# Side-chain swaps in a minibinder against Dictyoglomus MglB

The target was the MglB protein from Dictyoglomus, or possibly one domain of it. Its site spanned an N-terminal stretch, a central helical patch, and a C-terminal strand followed by a short helix. The binder had 89 residues, forming three helices and a strand. All structures and effects on binding were computed rather than measured.

Target sequence: MDEREQLLSLIISLEDQEEIERYLGQFLNESKAKAALLVDKSGTVIGGKGTASQFDFVTISALAAGAFSATQELAKLLGEEEFSLIFHQGKRNHLHISHIEKQVLLLVIFDDSTTLGMVRLFAQKACQNLAEIIKKIREKQKELPQVEIQFGDVEDFFKK

Starting binder: GMTPFDYMIEQAEKAIEQLGDKLKGDVEEIVEEQKEILKKRMRKLEKRADQFSPEALLRISIAILRNALLNVLRKSGGEIKYKIRLKQV

Co-folded model of the target and the binder:
Amino acid sequence: MDEREQLLSLIISLEDQEEIERYLGQFLNESKAKAALLVDKSGTVIGGKGTASQFDFVTISALAAGAFSATQELAKLLGEEEFSLIFHQGKRNHLHISHIEKQVLLLVIFDDSTTLGMVRLFAQKACQNLAEIIKKIREKQKELPQVEIQFGDVEDFFKK
Amino acid sequence: GMTPFDYMIEQAEKAIEQLGDKLKGDVEEIVEEQKEILKKRMRKLEKRADQFSPEALLRISIAILRNALLNVLRKSGGEIKYKIRLKQV
């Protein structure tokens, strides 16, 4: 089956997005992180708060979802269902990834003004609250009809 | 000739219009707004294309389209009425 034909996304109303972003804002205040993004596994931005890059949240989320997918495949190869900690340390910027309900990611971008321990502590709390919101939204959308939107095959145009 | 970014923009604009046509109500302004935002994001990506692998460029481009479609739906007013299945043909 061709994966190109079944892209489904969690759809968040503007009201629900505002609620999610309030929780992300509280998380940033408590953790001192620079930015927090809630992203589904397809790379779609559910909500975001803060600033950490000149790239917009759509670009960051698309790449992070791809990185997470590859990391999960690596975990399976090693006999793990998933890694308990996903953390990328840079010279200045660091990235922590939390998995919520296997379908949603919390991405946290931070620097040395805080610590991984602080980020993990408050991310766990934020993930619990965010999971409740996401479950509620998913139940509202369970029965919604689908519309199919088609576009031409672009994959070959990006290959070299 | 047509670049990958020109082709993607063309296909994405058609997809956004396709969604707009399926929605009832006055969504024309939202559709045009999202097409313009998508084009700007694709041109910005094009300017930095050498920083990314072909797979990353494809992934980011699809995410830009997906974001535009979701914004059309979410901004069309009221409750979310549909899920979107996006299919490359």

Each variant was built on the running best and compared with it. Swaps are always in the binder, and those made together cannot be credited individually.

## M8W + L58M + A63M

The predicted verdict on M8W + L58M + A63M was a loss. W8 reached beyond target V154 to F151, F157 and F158, while M58 gave up the leucine's contact with F158. M63 filled space beside target G43, T44, V58 and A62. Binder P4, Y7 and Q11 each lost a contact, suggesting that the added bulk displaced its neighbors.

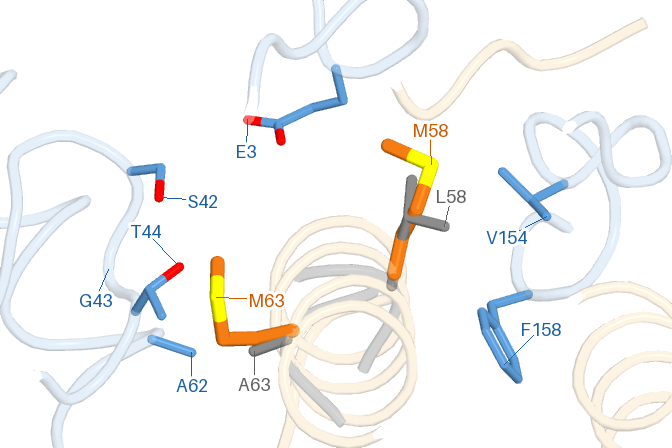
A63M and L58M with target T44, A62, V154 and F158, showing old side chains in gray, new ones in orange and target residues in blue. Here and below, any dashes link polar atoms that lie close in one sampled model; some don't hold up in repeat predictions, and the text doesn't count them.

## Q18D + K22A + R74N

Model output for Q18D + K22A + R74N indicated impaired binding. The shorter D18 lost the hydrogen bond to the target Q150 backbone, and A22 scarcely reached the target strand that lysine had covered at V147 and I149. N74 still bonded to the target I12 backbone but left L14 and Q17.

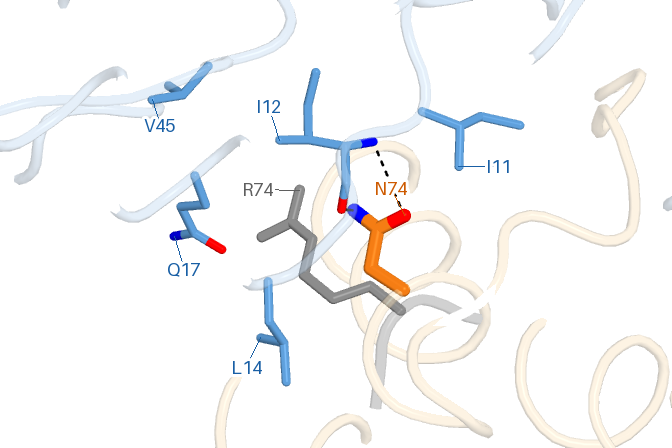
R74N with target I12, L14 and Q17.

## R41N + N67Q + K83E

According to the structural model, R41N + N67Q + K83E increased binding. N41 traded a salt bridge with target D56 for contact with F55. Binder R48 took over the bridge, and K44 and L45 also settled against that ring. Q67, one methylene longer than asparagine, gained a hydrogen bond to the target V45 backbone, while E83 preserved the strand pairing. This variant became the running best.

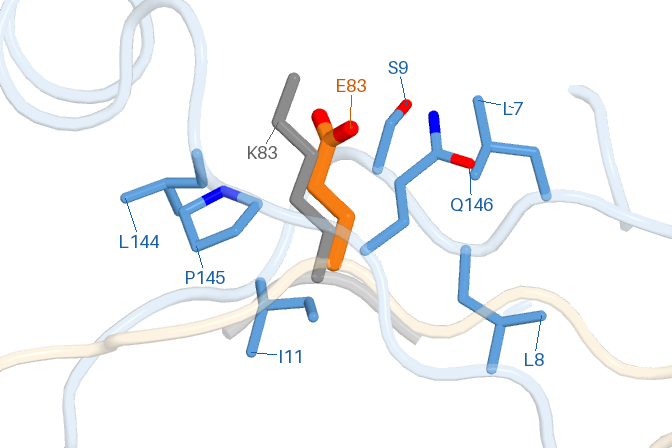
K83E with target S9, L144, P145 and Q146.

## P4T + K22M + R85P

Weaker binding was computed for P4T + K22M + R85P. The pose shifted, and none of the new residues held a lasting contact. Binder P4 had rested on target F157 and F158, and K22 on V147 and I149. R85 had formed salt bridges with target E5 and E148 and backbone bonds with V147 and I149. Proline lacks both the charge and the backbone NH, so it plausibly broke the pairing.

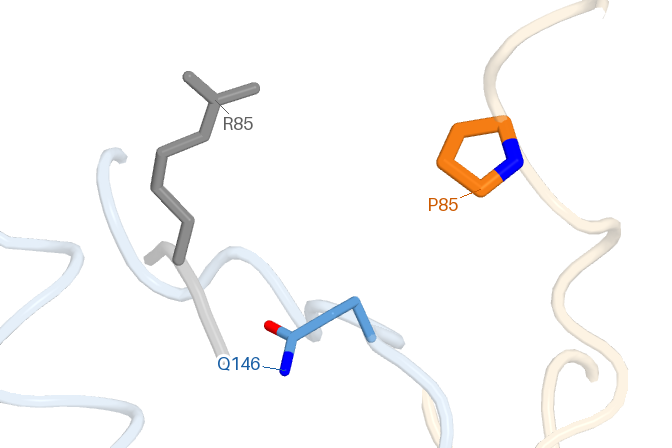
R85P with target Q146, the old binder being laid onto the new pose.

## P4S + Q88H

The binder carrying P4S + Q88H was predicted to underperform the running best. S4 stayed against target F157 and F158 and added a hydrogen bond to the F157 backbone. H88, however, touched only target E155, whereas glutamine had engaged R4, F151 and V154. The end of the binder strand may have become less well anchored.

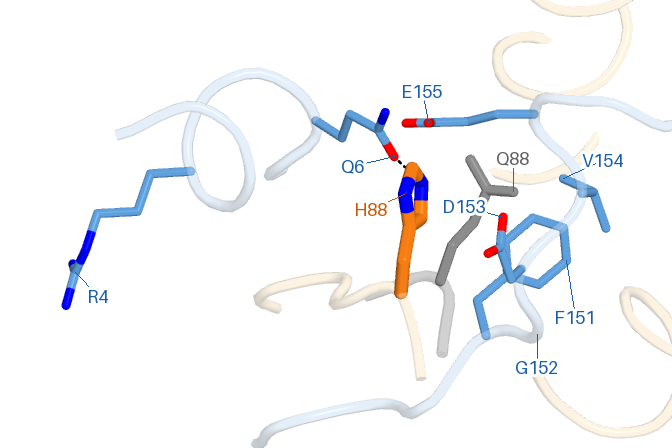
Q88H with target R4, F151, V154 and E155.

## L19N + L69M + R74E

L19N + L69M + R74E was judged a large loss in predicted binding. Polar N19 withdrew from target I149, although M69 still touched it. E74 kept the bond to the target I12 backbone but lost L14 and Q17. Binder Q18 also released I149 and Q150, consistent with helix 1 loosening from the target strand.

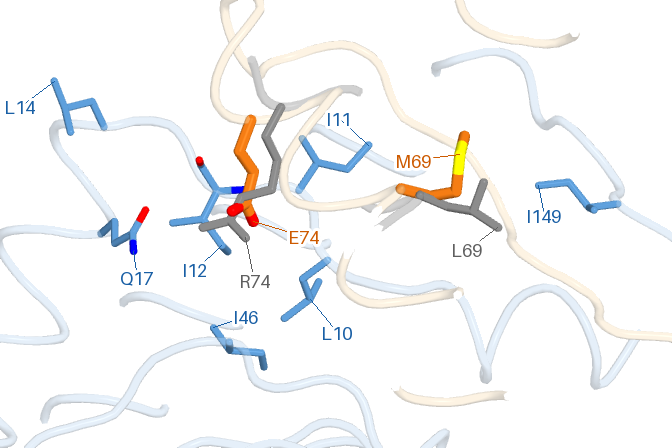
R74E and L69M with target I12, L14, Q17 and I149.

## T3S + N41R + E83P

The model returned impaired binding for T3S + N41R + E83P. Binder position 3 had hardly been involved. Restoring R41 undid the contacts of binder positions 41, 44 and 45 with target F55, along with the bridge from R48 to target D56. P83 lost the backbone bond to target P145, as expected of a residue that cannot donate one.

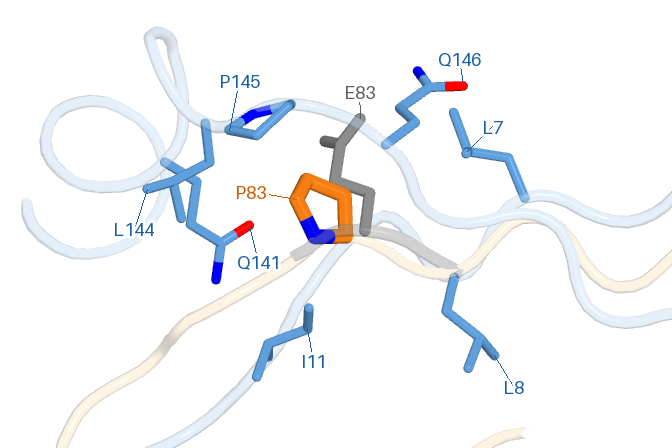
E83P with target L144, P145 and Q146.

## K22R + I64S + K81R

In the structural model, K22R + I64S + K81R decreased binding. R22 exchanged contact with target I149 for a hydrogen bond to the E148 backbone. Binder positions 64 and 81 only grazed the target before and after, so the contacts explained little. Serine in place of isoleucine may have weakened the binder's own helix 3.

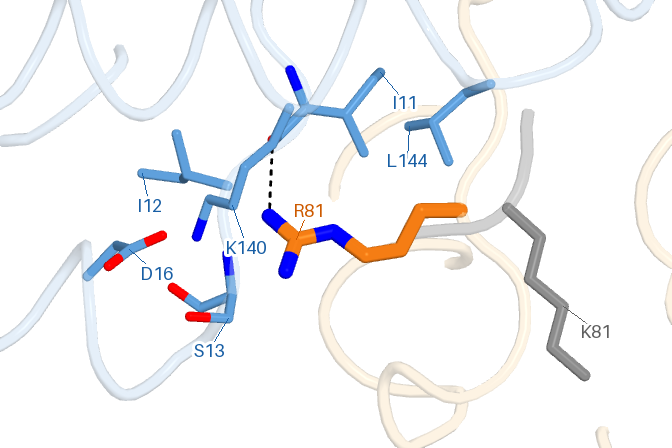
K81R with target I11, K140 and L144.

## Q11W + K87Y

For Q11W + K87Y, computed binding was weaker. W11 remained against target F151 and G152 but lacked glutamine's hydrogen bond to the G152 backbone. Y87 gained side-chain contacts with target E148 and Q150 while losing the backbone bond to I149. The aromatic rings apparently did not compensate for the bonds to the target's main chain.

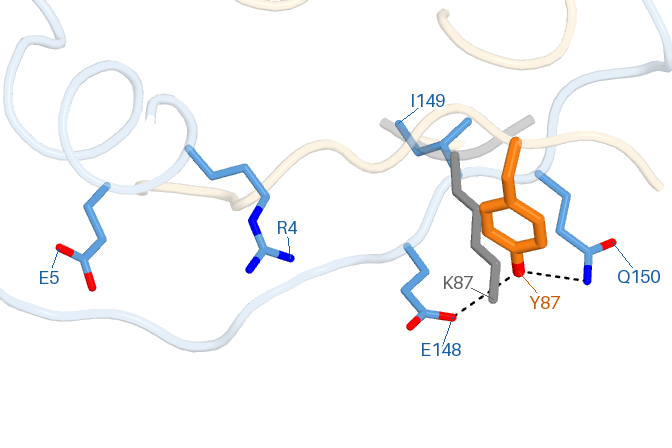
K87Y with target E148, I149 and Q150.

## K22I + K44E + E83K

With K22I + K44E + E83K, the binder roughly matched the running best in predicted binding. I22 kept target V147, E44 still lay against F55, and K83 retained the backbone bonds to P145 and V147. Charge at binder positions 44 and 83 therefore seemed secondary. The swaps were not carried forward.

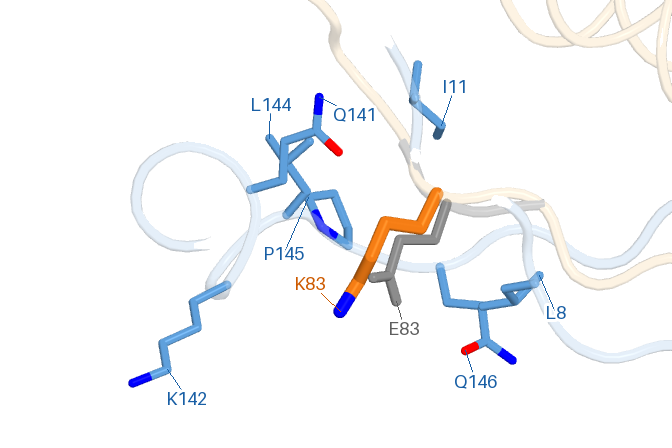
E83K with target L144, P145 and Q146.

## Y7S + M8F + G78E

The predicted verdict on Y7S + M8F + G78E was neutral. S7 lost target V154, while F8 moved from V154 to the rings of F151 and F157, perhaps offsetting the missing tyrosine. Binder position 78 stayed clear of the target. The running best was unchanged.

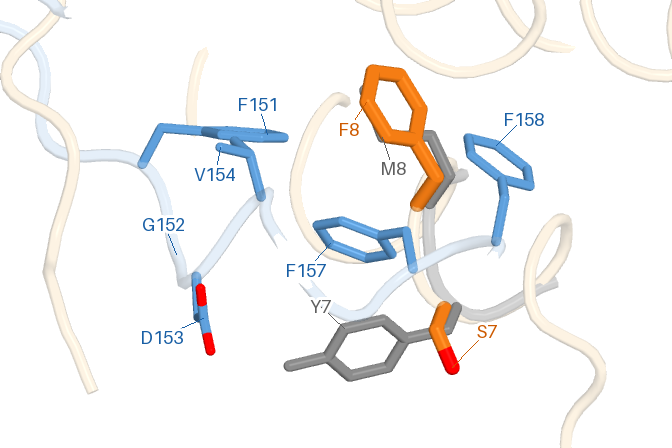
Y7S and M8F with target F151, V154 and F157.

## N41I + I60R + L73K

Model output for N41I + I60R + L73K indicated severely impaired binding, and the binder could not be placed reliably. Binder N41 had touched target F55, I60 had lain against T59 and L63, and L73 against I11. Introducing long, charged side chains at the latter two, largely nonpolar contacts was a plausible cause, but no new contacts were available to check it.

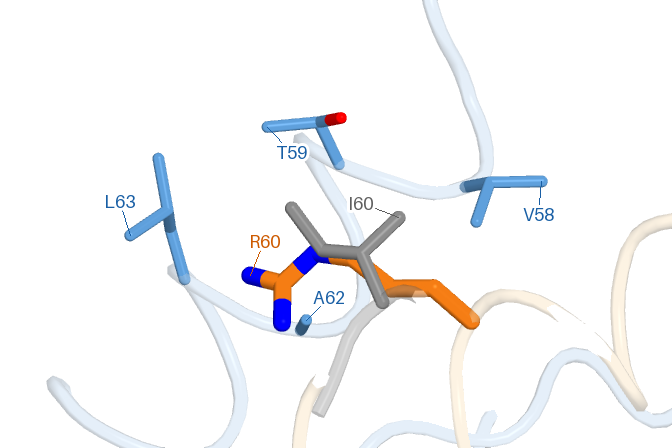
I60R with target T59, A62 and L63.

## Q67M + R74Y

According to the model, Q67M + R74Y decreased binding. M67 stayed against target V58 but had no amide for the V45 backbone. Y74 lost arginine's hydrogen bonds to target I12 and Q17, and nearby binder L70 left I11 and T44. Both positions appeared to need a polar group within reach of the target backbone.

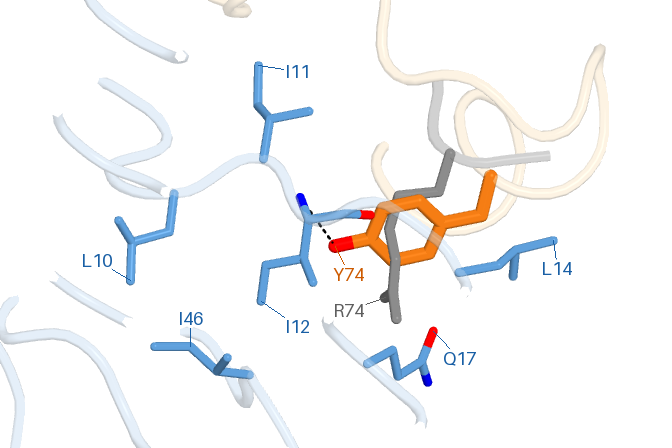
R74Y with target I11, I12, L14 and Q17.

## L73Q + I80P

Tighter binding was computed for L73Q + I80P. Q73 only brushed target I11, and P80 kept I11 and S13 but not I12, so direct contacts did not explain the gain. Proline may have stiffened the loop leading into the binder strand, without occupying a paired position. This variant became the running best.

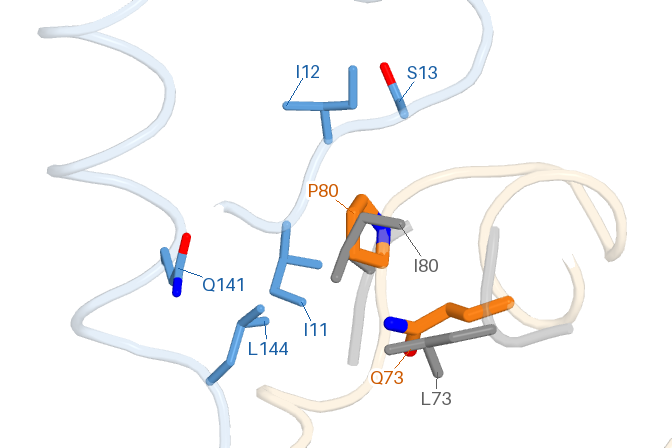
I80P and L73Q with target I11, I12 and S13.

## K40E + K44E + R74T

The binder carrying K40E + K44E + R74T was predicted to outperform the running best. Binder position 40 remained off the interface, and E44 kept target F55. T74 gave up the hydrogen bond to target Q17 but bonded to the I12 backbone while still touching L14 and Q17, a combination that asparagine, glutamate and tyrosine had all missed. Binder L70 regained target I11. All three swaps were carried forward.

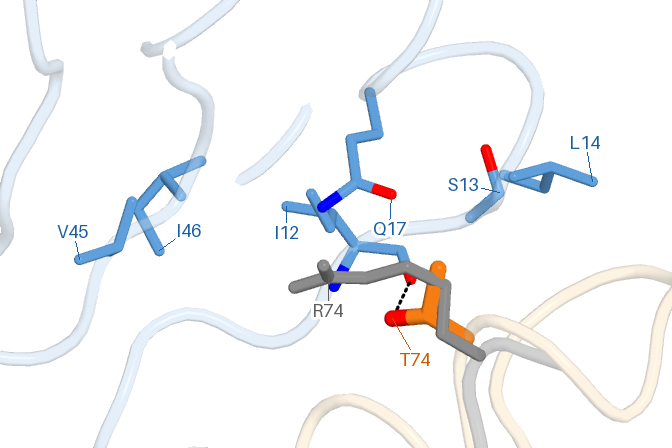
R74T with target I12, L14 and Q17.

## Q18I + R66I

Q18I + R66I was judged a loss in predicted binding. I18 could not bond to the target Q150 backbone and drew away from I149, much as D18 had. I66 touched target T44 instead of S42, and binder L70 again lost target I11.

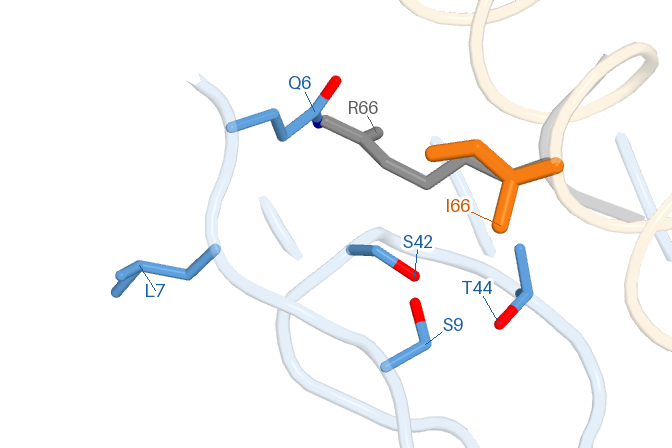
R66I with target S42 and T44.

## Final design

The best design overall carried K40E + R41N + K44E + N67Q + L73Q + R74T + I80P + K83E. It was predicted to bind far better than the start, with a confidently modelled interface.

Final binder: GMTPFDYMIEQAEKAIEQLGDKLKGDVEEIVEEQKEILKENMRELEKRADQFSPEALLRISIAILRQALLNVQTKSGGEPKYEIRLKQV

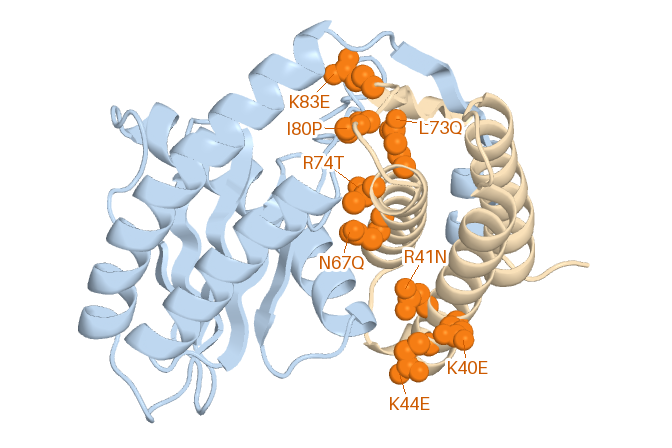
The final complex, with the target in pale blue, the binder in pale orange and side chains that differ from the start as orange spheres.

## What the predictions favor against MglB

The predictions favor an unbroken binder strand at positions 83–89, paired with the target backbone from P145 to D153. Its backbone bonds appear to matter more than the charge at position 83. Nonpolar binder residues cover the hydrophobic faces nearby: L69 and L86 at target I149, I62 and L65 at F151, and F5, L57 and L58 at F158. Binder I60 suits target T59 and L63, and L70 suits I11.

Polar side chains are favored where they reach the target backbone: binder Q11 to G152, Q18 to Q150, Q67 to V45 and T74 to I12. On helix 2, the favored arrangement has binder N41, E44 and L45 against target F55, with R48 bridging to D56.

Judging from combined swaps, the changes to avoid are proline within the paired strand, positive charge at binder positions 60 and 73, polar residues at 19, tryptophan at 8 or 11, and loss of those backbone-binding side chains. Extra contacts alone did not reliably improve predicted binding.